The target was nitrate reductase from Methylobacterium, possibly just one domain of it.

Target sequence: MAFVTLKDWRRRLAANAPHSAALKARLTPMLELGPNDCLSVSEISCGDPDCSDIETVVLVMRAGEQSRAVHIFRALREVDDADLAAACAEERQRRSAQLP

Starting minibinder: SMLLEAKEYIEKNLNLLFKNSEELTPLEKIEAAVDILNDAMAKFGLPPEEEGEEAAEAAEELDDFAQDLMFERFKEQGQEREFRRFFPRN

Predicted structure:
């Protein structure tokens, strides 16, 4: 019997950790994030049984604001500069719509 | 201490994650929390792989700390059952 543990989950994410960190380092200044904000970049499988696609989720956690997830329809290692620019534009648009 | 600093980083950022998280799915919250935990281990010099009994004990303590905190945050949001889909009790 196999148990799902945080250690197992952590290890599943570890394969992409250096690439994820590189994308966060690029996104941080593009989104103008400060030391009190947090950014997560991870790879998620499509949940559709007819779909084998993988996507990248950028989760933006700004202090005092709603956290938002932006989906890039590409595998983490395939994300390019245009994908990052589009993700930032989407975050900025959604942020603007949620601020008074 | 390195372990205390890692716990403070984890707590600060998990609190940030959950404070305004109504638009996030439970899976997205868990993925971000695990990423925060990995960041803490890397940032404060904890080995990504086990280098001995002391490193394994430190990593286990951080895993337990993060899991307990996530459980509390999911419970506060009324999502205990969703958390248990990913981390079932035995």
């Amino acid at each position: 019997m196999a148990f799902v543990t945080l250690k197992d989950w952590r290890r599943r994410l570890a394969a992409n950790a250096p690439h994820s960190a590189a994308l966060k380092a690029r996104l941080t200044p593009m989104l103008e994030l400060g030391p009190n904000d947090c950014l997560s970049v991870s790879e998620i499988s499509c949940g559709d049984p007819d779909c084998s696609d993988i996507e990248t989720v950028v989760l933006v956690m700004r202090a005092g604001e709603q956290s938002r997830a932006v989906h890039i329809f590409r595998a983490l290692r395939e994300v390019d500069d245009a994908d990052l620019a589009a993700a930032c534009a989407e975050e900025r648009q959604r942020r603007s719509a949620q601020l008074p | 201490s390195m372990l205390l600093e890692a716990k403070e980083y984890i707590e600060k950022n998990l609190n940030l994650l959950f404070k305004n998280s109504e638009e996030l799915t439970p899976l997205e919250k868990i993925e971000a929390a695990v990423d925060i935990l990995n960041d803490a281990m890397a940032k404060f010099g904890l080995p990504p792989e086990e280098e001995g009994e002391e490193a394994a004990e430190a990593a286990e303590e951080l895993d337990d700390f993060a899991q307990d905190l996530m459980f509390e945050r999911f419970k506060e949001q009324g999502q205990e059952r969703e958390f248990r889909r990913f981390f079932p009790r035995n």

All structures and effects on binding were computed, and none was measured.

The first mutant was I30F, and according to the prediction it bound the target far better than the starting design. Ile30, in the binder's second helix, had rested against the target's Trp9. Phe30 kept that partner, and its broad aromatic ring probably made a better match for the indole. Elsewhere, the binder's Phe86 and Pro88 gained backbone hydrogen bonds to the target's Trp9 and Val4. This mutant became the template, the best design so far, on which further swaps were made.

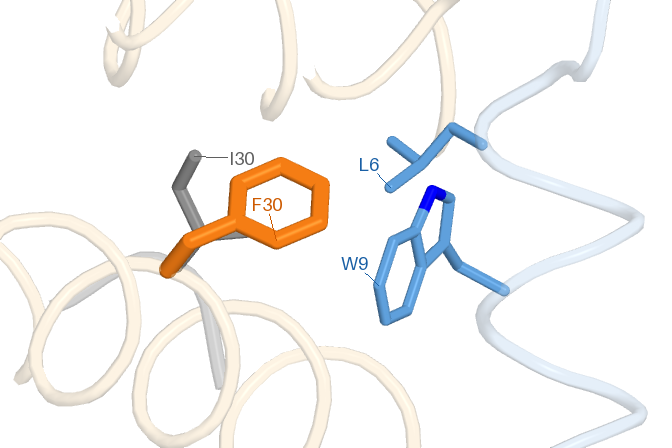
I30F beside the target's Leu6 and Trp9, with the old side chain in gray, the new one in orange and target residues in blue. Throughout, dashed lines are the polar contacts of just the one model drawn; some don't hold up in repeat predictions, and the text doesn't count them.

If tested, E31L+Q67E should come out ahead of the template. Glu31, in the second helix, had hydrogen-bonded to the target's Ser42 while lying against Trp9 and Ile44. Leucine gave up the bond, stayed in contact with those residues and also reached the target's Leu13. Position 67, in the third helix, only grazed the target's Leu6 before and after. Replacing a charge in a greasy pocket seemed the likelier benefit, though the swaps were not separated. Both were carried forward as the new template.

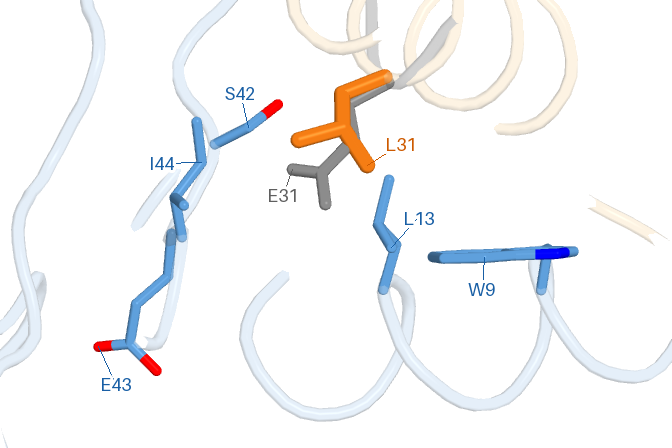
E31L among the target's Trp9, Leu13, Ser42 and Ile44.

Next came E67K, and predicted affinity was maintained. Lysine, like glutamate, merely brushed the target's Leu6. Reversing the charge made no real difference, which suggested that this position lay on the fringe of the interface. The template stayed as it was.

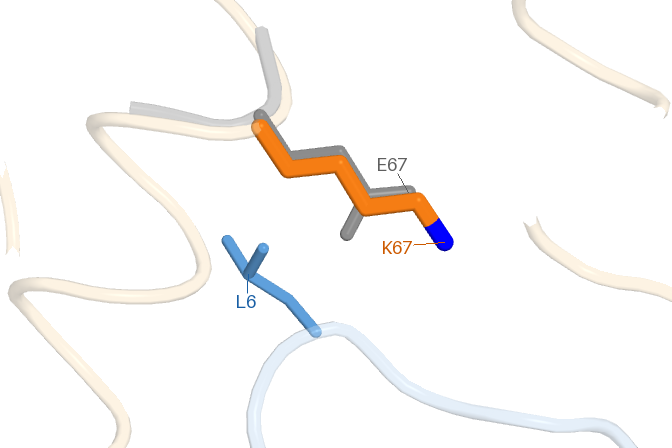
E67K near the target's Leu6.

According to the prediction, N38Q bound no differently from the template. Asn38, in the second helix, lay against the target's Arg10 and hydrogen-bonded to its backbone. Glutamine did the same, so the longer amide apparently served equally well. The swap was not kept.

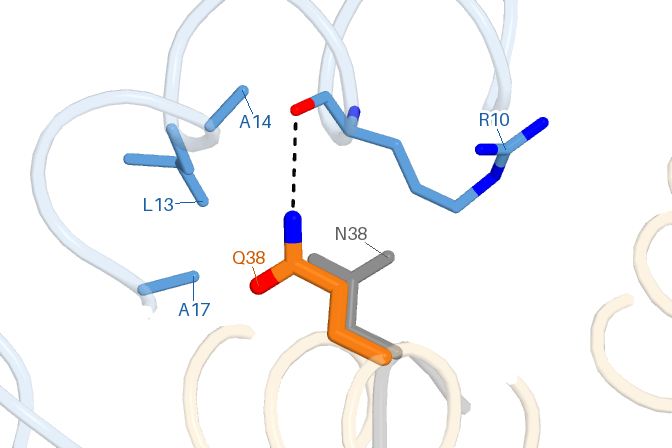
N38Q with the target's Arg10, Leu13, Ala14 and Ala17.

R89M should come out level with the template if tested. Arg89, in the binder's tail, leaned on the target's Phe3. Methionine held that contact and added the target's Met1, but extra contact between two chain ends, which are often mobile, seemed to be worth little. The template was unchanged.

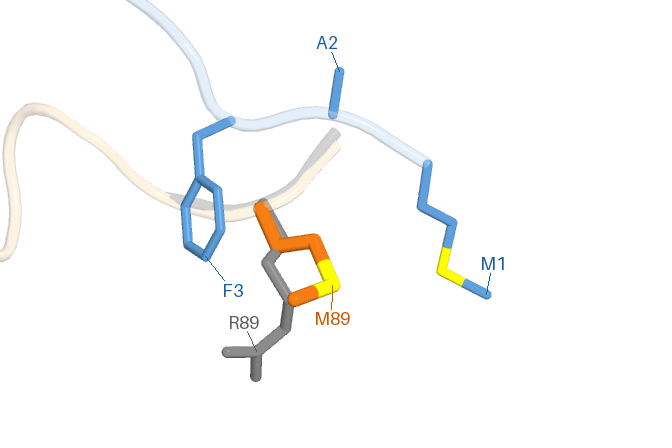
R89M beside the target's Met1, Ala2 and Phe3.

With V34P+E49D, predicted affinity worsened sharply. Val34 sat in the middle of the second helix, against the target's Trp9, Arg10 and Leu13. Proline still touched them, but it lacks the backbone NH that a helix needs and may have distorted this one. In the following loop, the shorter Asp49 lost the salt bridges that Glu49 had made to the target's Arg10 and Arg11. Both swaps were dropped.

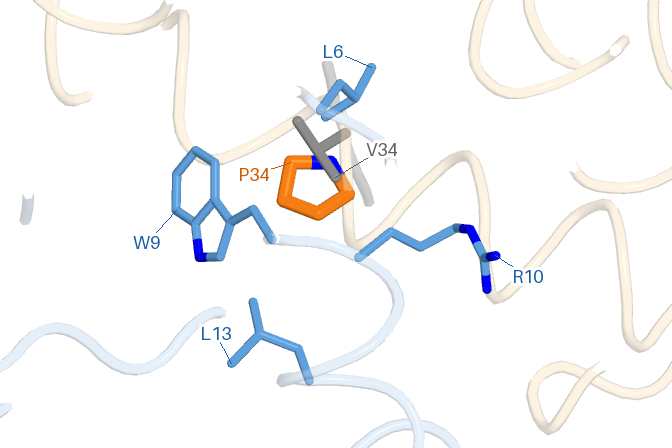
V34P against the target's Leu6, Trp9, Arg10 and Leu13.

The prediction had L27S+E28R binding far worse than the template. At the start of the second helix, Leu27 had covered the target's Ile44, and Glu28 had hydrogen-bonded to the target's His71. Little Ser27 made no lasting contact, while Arg28 lay against the target's Val57 without that bond. Either loss could have mattered, and the pair was discarded.

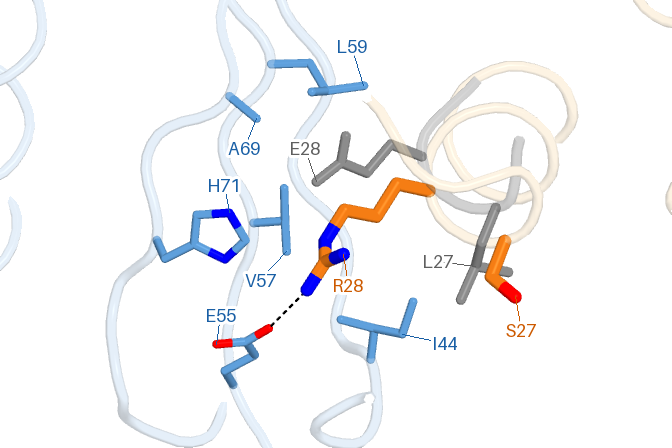
L27S+E28R near the target's Ile44, Val57 and His71.

If tested, E23L+F30I should fall far behind the template. Glu23, in the loop before the second helix, had formed a salt bridge with the target's Arg94 and a hydrogen bond with Gln98. Leucine kept only the contact with the target's Gln66. Ile30 still touched the target's Trp9, but it undid the first mutant's large gain, making the missing ring the stronger suspect. Neither swap was retained.

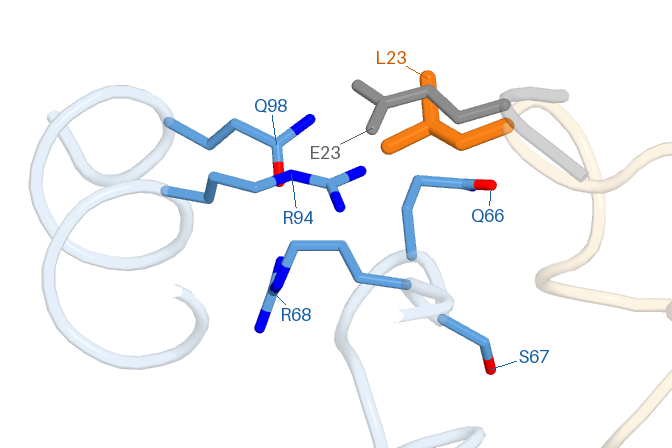
E23L with the target's Gln66, Arg94 and Gln98.

For L16F+E23I, predicted affinity dropped steeply. Leu16, in the first helix, fitted against the target's Asp37, Met61 and Ala63. The bulkier phenylalanine traded Asp37 for the target's Cys38, which the binder's Asn13 and Ile36 no longer touched, perhaps because they were crowded out. Ile23 could not bond to the target's Arg94 or Gln98. The blame could not be divided, and the template stood.

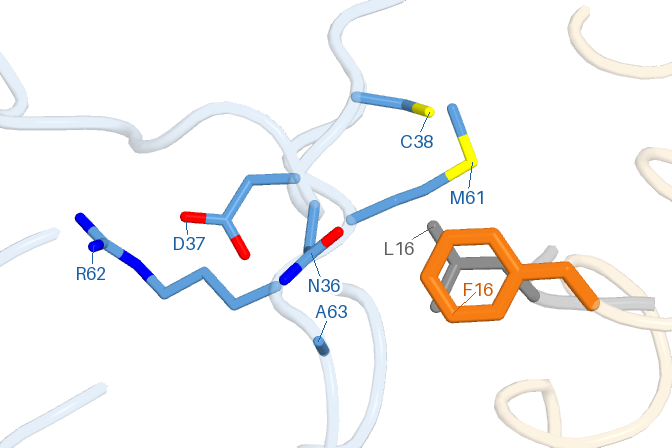
L16F among the target's Asp37, Cys38, Met61 and Ala63.

According to the prediction, E28T+D35M bound far more weakly than the template. Asp35, in the second helix, had formed a salt bridge with the target's Lys24 and hydrogen bonds with Ser40 and the backbone of Val41. Methionine exchanged all of this for contact with the target's Leu13, plausibly leaving those polar groups without a partner. Thr28 also lost the bond to the target's His71. Both swaps were set aside.

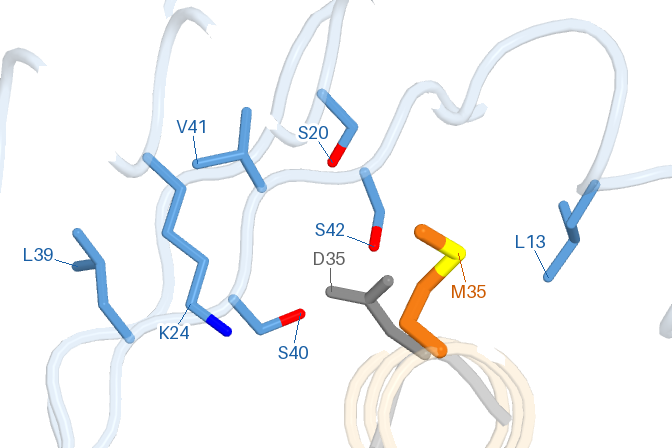
D35M with the target's Leu13, Lys24, Ser40 and Val41.

M41K+P88R should come out far behind the template in a test. Met41, late in the second helix, lay against the target's Arg10, so lysine there brought like charges together. In the tail, Pro88 had nestled against the target's Val4, joined to it backbone to backbone. Arg88 hardly reached it, and the binder's Asn90 lost its backbone bond to the target's Ala2. Repulsion and a loosened tail were both plausible causes, and neither swap survived.

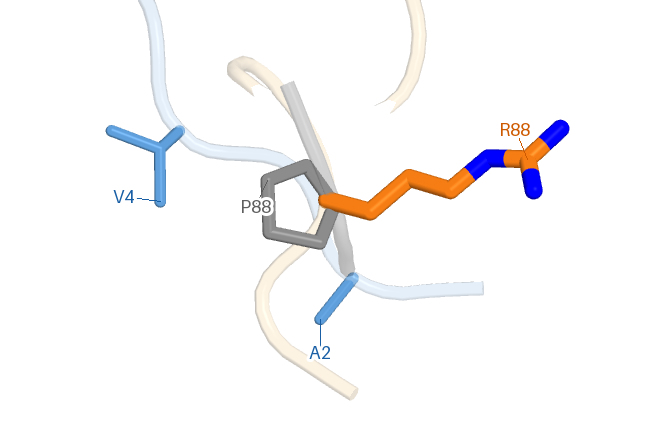
P88R near the target's Ala2 and Val4.

Then came E22Q+E67I, with predicted affinity holding steady. The binder's loop residue 22 only skimmed the target's Gln66, whether glutamate or glutamine, and Ile67 remained at the margin of the target's Leu6. Neither charge seemed to be doing much. The template was kept.

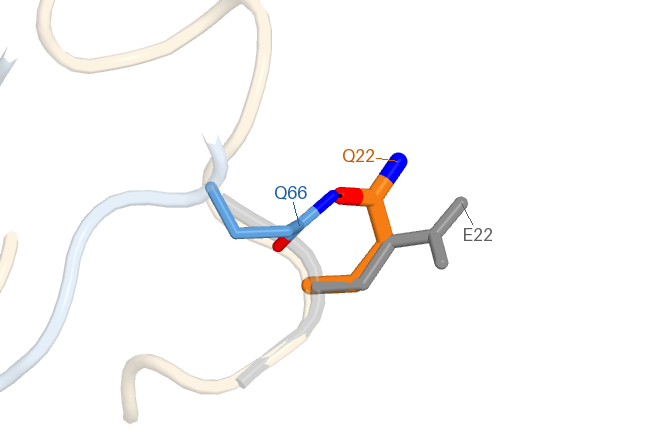
E22Q near the target's Gln66.

The prediction showed E23G+N38H binding about as well as the template. Glycine gave up Glu23's links to the target's Gln66, Arg94 and Gln98, and His38 left the target's Arg10 to graze Ala17. The contacts did not explain why this cost so little. Glu23's bonds were apparently dispensable, so the earlier losses may have come from the accompanying swaps, or from bulky hydrophobic residues at 23. The template did not change.

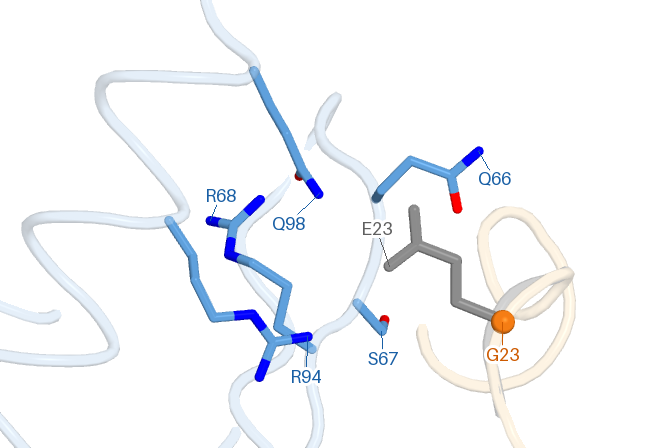
E23G with the target's Gln66, Arg94 and Gln98.

If tested, L16M+L31Q should trail the template by a wide margin. Met16 touched the target's Cys38 and Ala63 but let go of Asp37 and Met61. Gln31 stayed beside the target's Leu13 and Ile44 but lost Trp9 and Ser42. A polar group in that pocket probably hurt, in keeping with the earlier gain on removing glutamate, though Met16 may have contributed. Both leucines stayed.

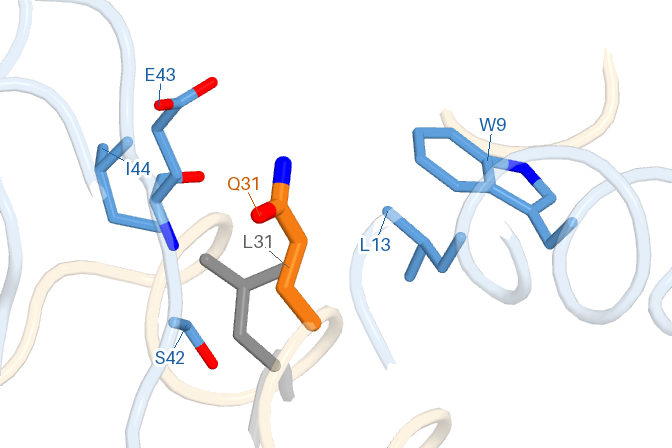
L31Q among the target's Trp9, Leu13, Ser42 and Ile44.

L37M left predicted affinity about where it was. Leucine and methionine at this second-helix position both lay against the target's Leu6 and Arg10. A hydrophobic chain of about this size seemed sufficient, and the template kept Leu37.

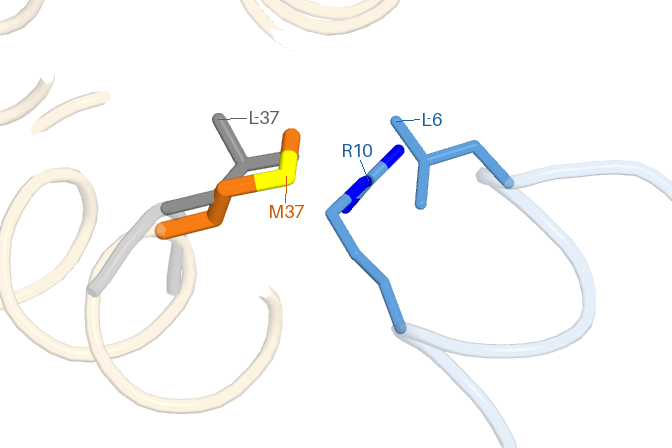
L37M against the target's Leu6 and Arg10.

According to the prediction, L16I+F86T bound far less well than the template. Isoleucine, branched close to the backbone, only skirted the target's Asn36, Cys38 and Met61, where leucine had fitted against Asp37, Met61 and Ala63. In the fourth helix, Thr86 lost the backbone hydrogen bond that Phe86 had made to the target's Trp9. Both sites appeared to loosen, and the swaps were dropped.

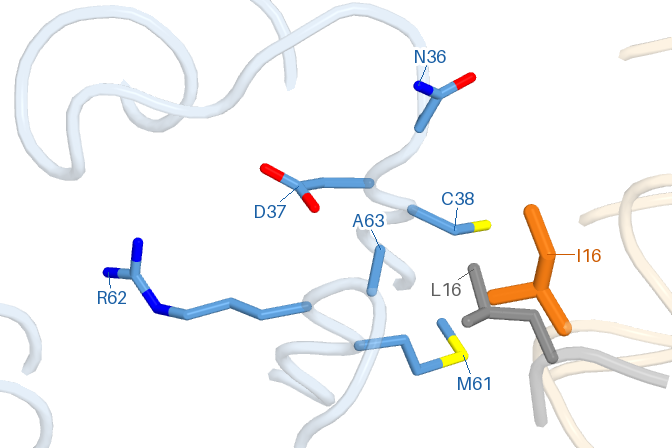
L16I near the target's Asn36, Cys38, Met61 and Ala63.

Put to the test, E49D+F86Y should finish level with the template. Tyr86 preserved the backbone bond to the target's Trp9 and also leaned on that residue. Asp49 again lost the salt bridges to the target's Arg10 and Arg11. Unless tyrosine masked a cost, those bridges mattered little, which pointed to proline as the main trouble in V34P+E49D. The template remained in place.

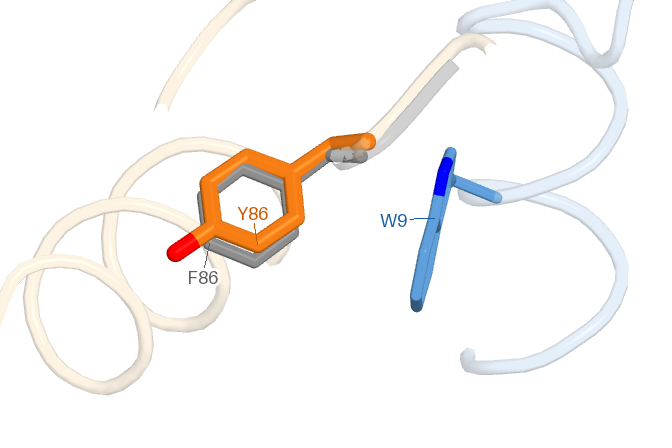
F86Y beside the target's Trp9.

With S21K+L31Y, predicted affinity worsened. Ser21, in the binder's first loop, had scarcely reached the target's Gln66, and lysine found no stable partner. Tyr31 kept the target's Trp9, Leu13 and Ile44 but traded Ser42 for Glu43, while the binder's Asn20 lost its hold on the target's Glu65. The ring may have been too large for the pocket, although it was not tried alone. Neither swap was kept.

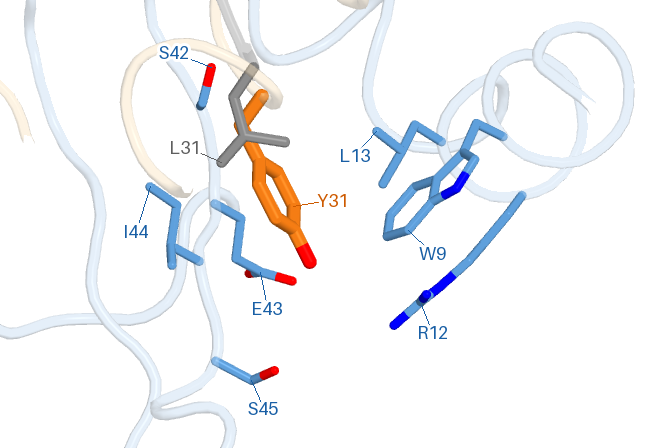
L31Y among the target's Trp9, Leu13, Ser42, Glu43 and Ile44.

The prediction had E49D+F87V binding worse than the template. Phe87, in the tail, spanned the target's Thr5, Leu6 and Trp9, whereas valine reached only Thr5. Asp49 lacked the salt bridges once more, but since it had been tolerated alongside Tyr86, the lost ring was the likelier cause. The pair was discarded.

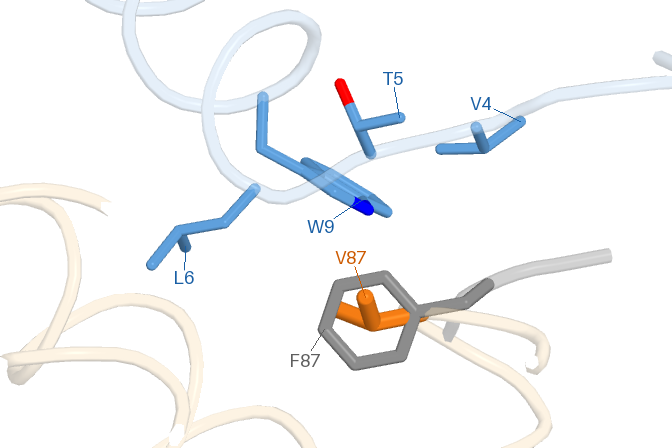
F87V with the target's Thr5, Leu6 and Trp9.

The best design overall was therefore I30F+E31L+Q67E, predicted to bind far better than the starting design, with a confidently modelled interface.

Final sequence: SMLLEAKEYIEKNLNLLFKNSEELTPLEKFLAAVDILNDAMAKFGLPPEEEGEEAAEAAEELDDFAEDLMFERFKEQGQEREFRRFFPRN

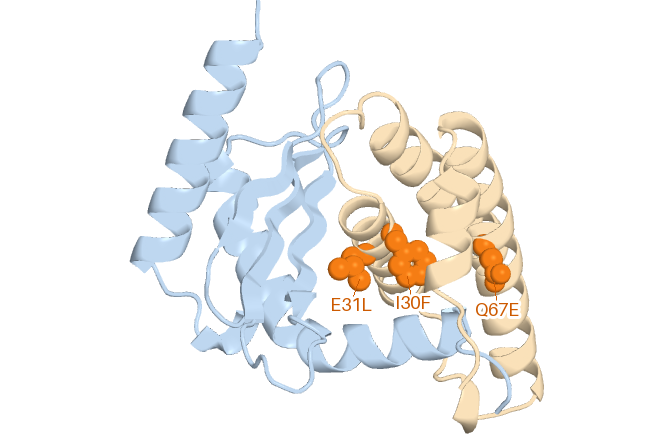
The final complex, with the target in pale blue, the binder in pale orange and the side chains changed from the start as orange spheres.

Taken together, the predictions favored hydrophobic cover around the target's Trp9, Leu6, Leu13 and Ile44. The clearest preference was for phenylalanine at binder position 30. Paired swaps supported leucine at 31, rather than a polar or larger residue, along with aromatic rings at 86 and 87, leucine or methionine being acceptable at 37 on its own. Every mutant that replaced Leu16, by the target's Met61 and Ala63, or Glu28, by His71, fared far worse, as did those replacing Leu27, Asp35 or Pro88, though none of these was changed alone.

The predictions thus favored keeping those residues, including the acid at 35 that met the target's Lys24 and Ser40. They argued against proline at 34 and, less certainly, against a positive charge at 41 beside the target's Arg10 or bulky hydrophobic residues at 23. Binder positions 22, 38, 67 and 89 tolerated the swaps tried, and the salt bridges from Glu23 and Glu49 appeared to count for less than a close fit around the target's tryptophan.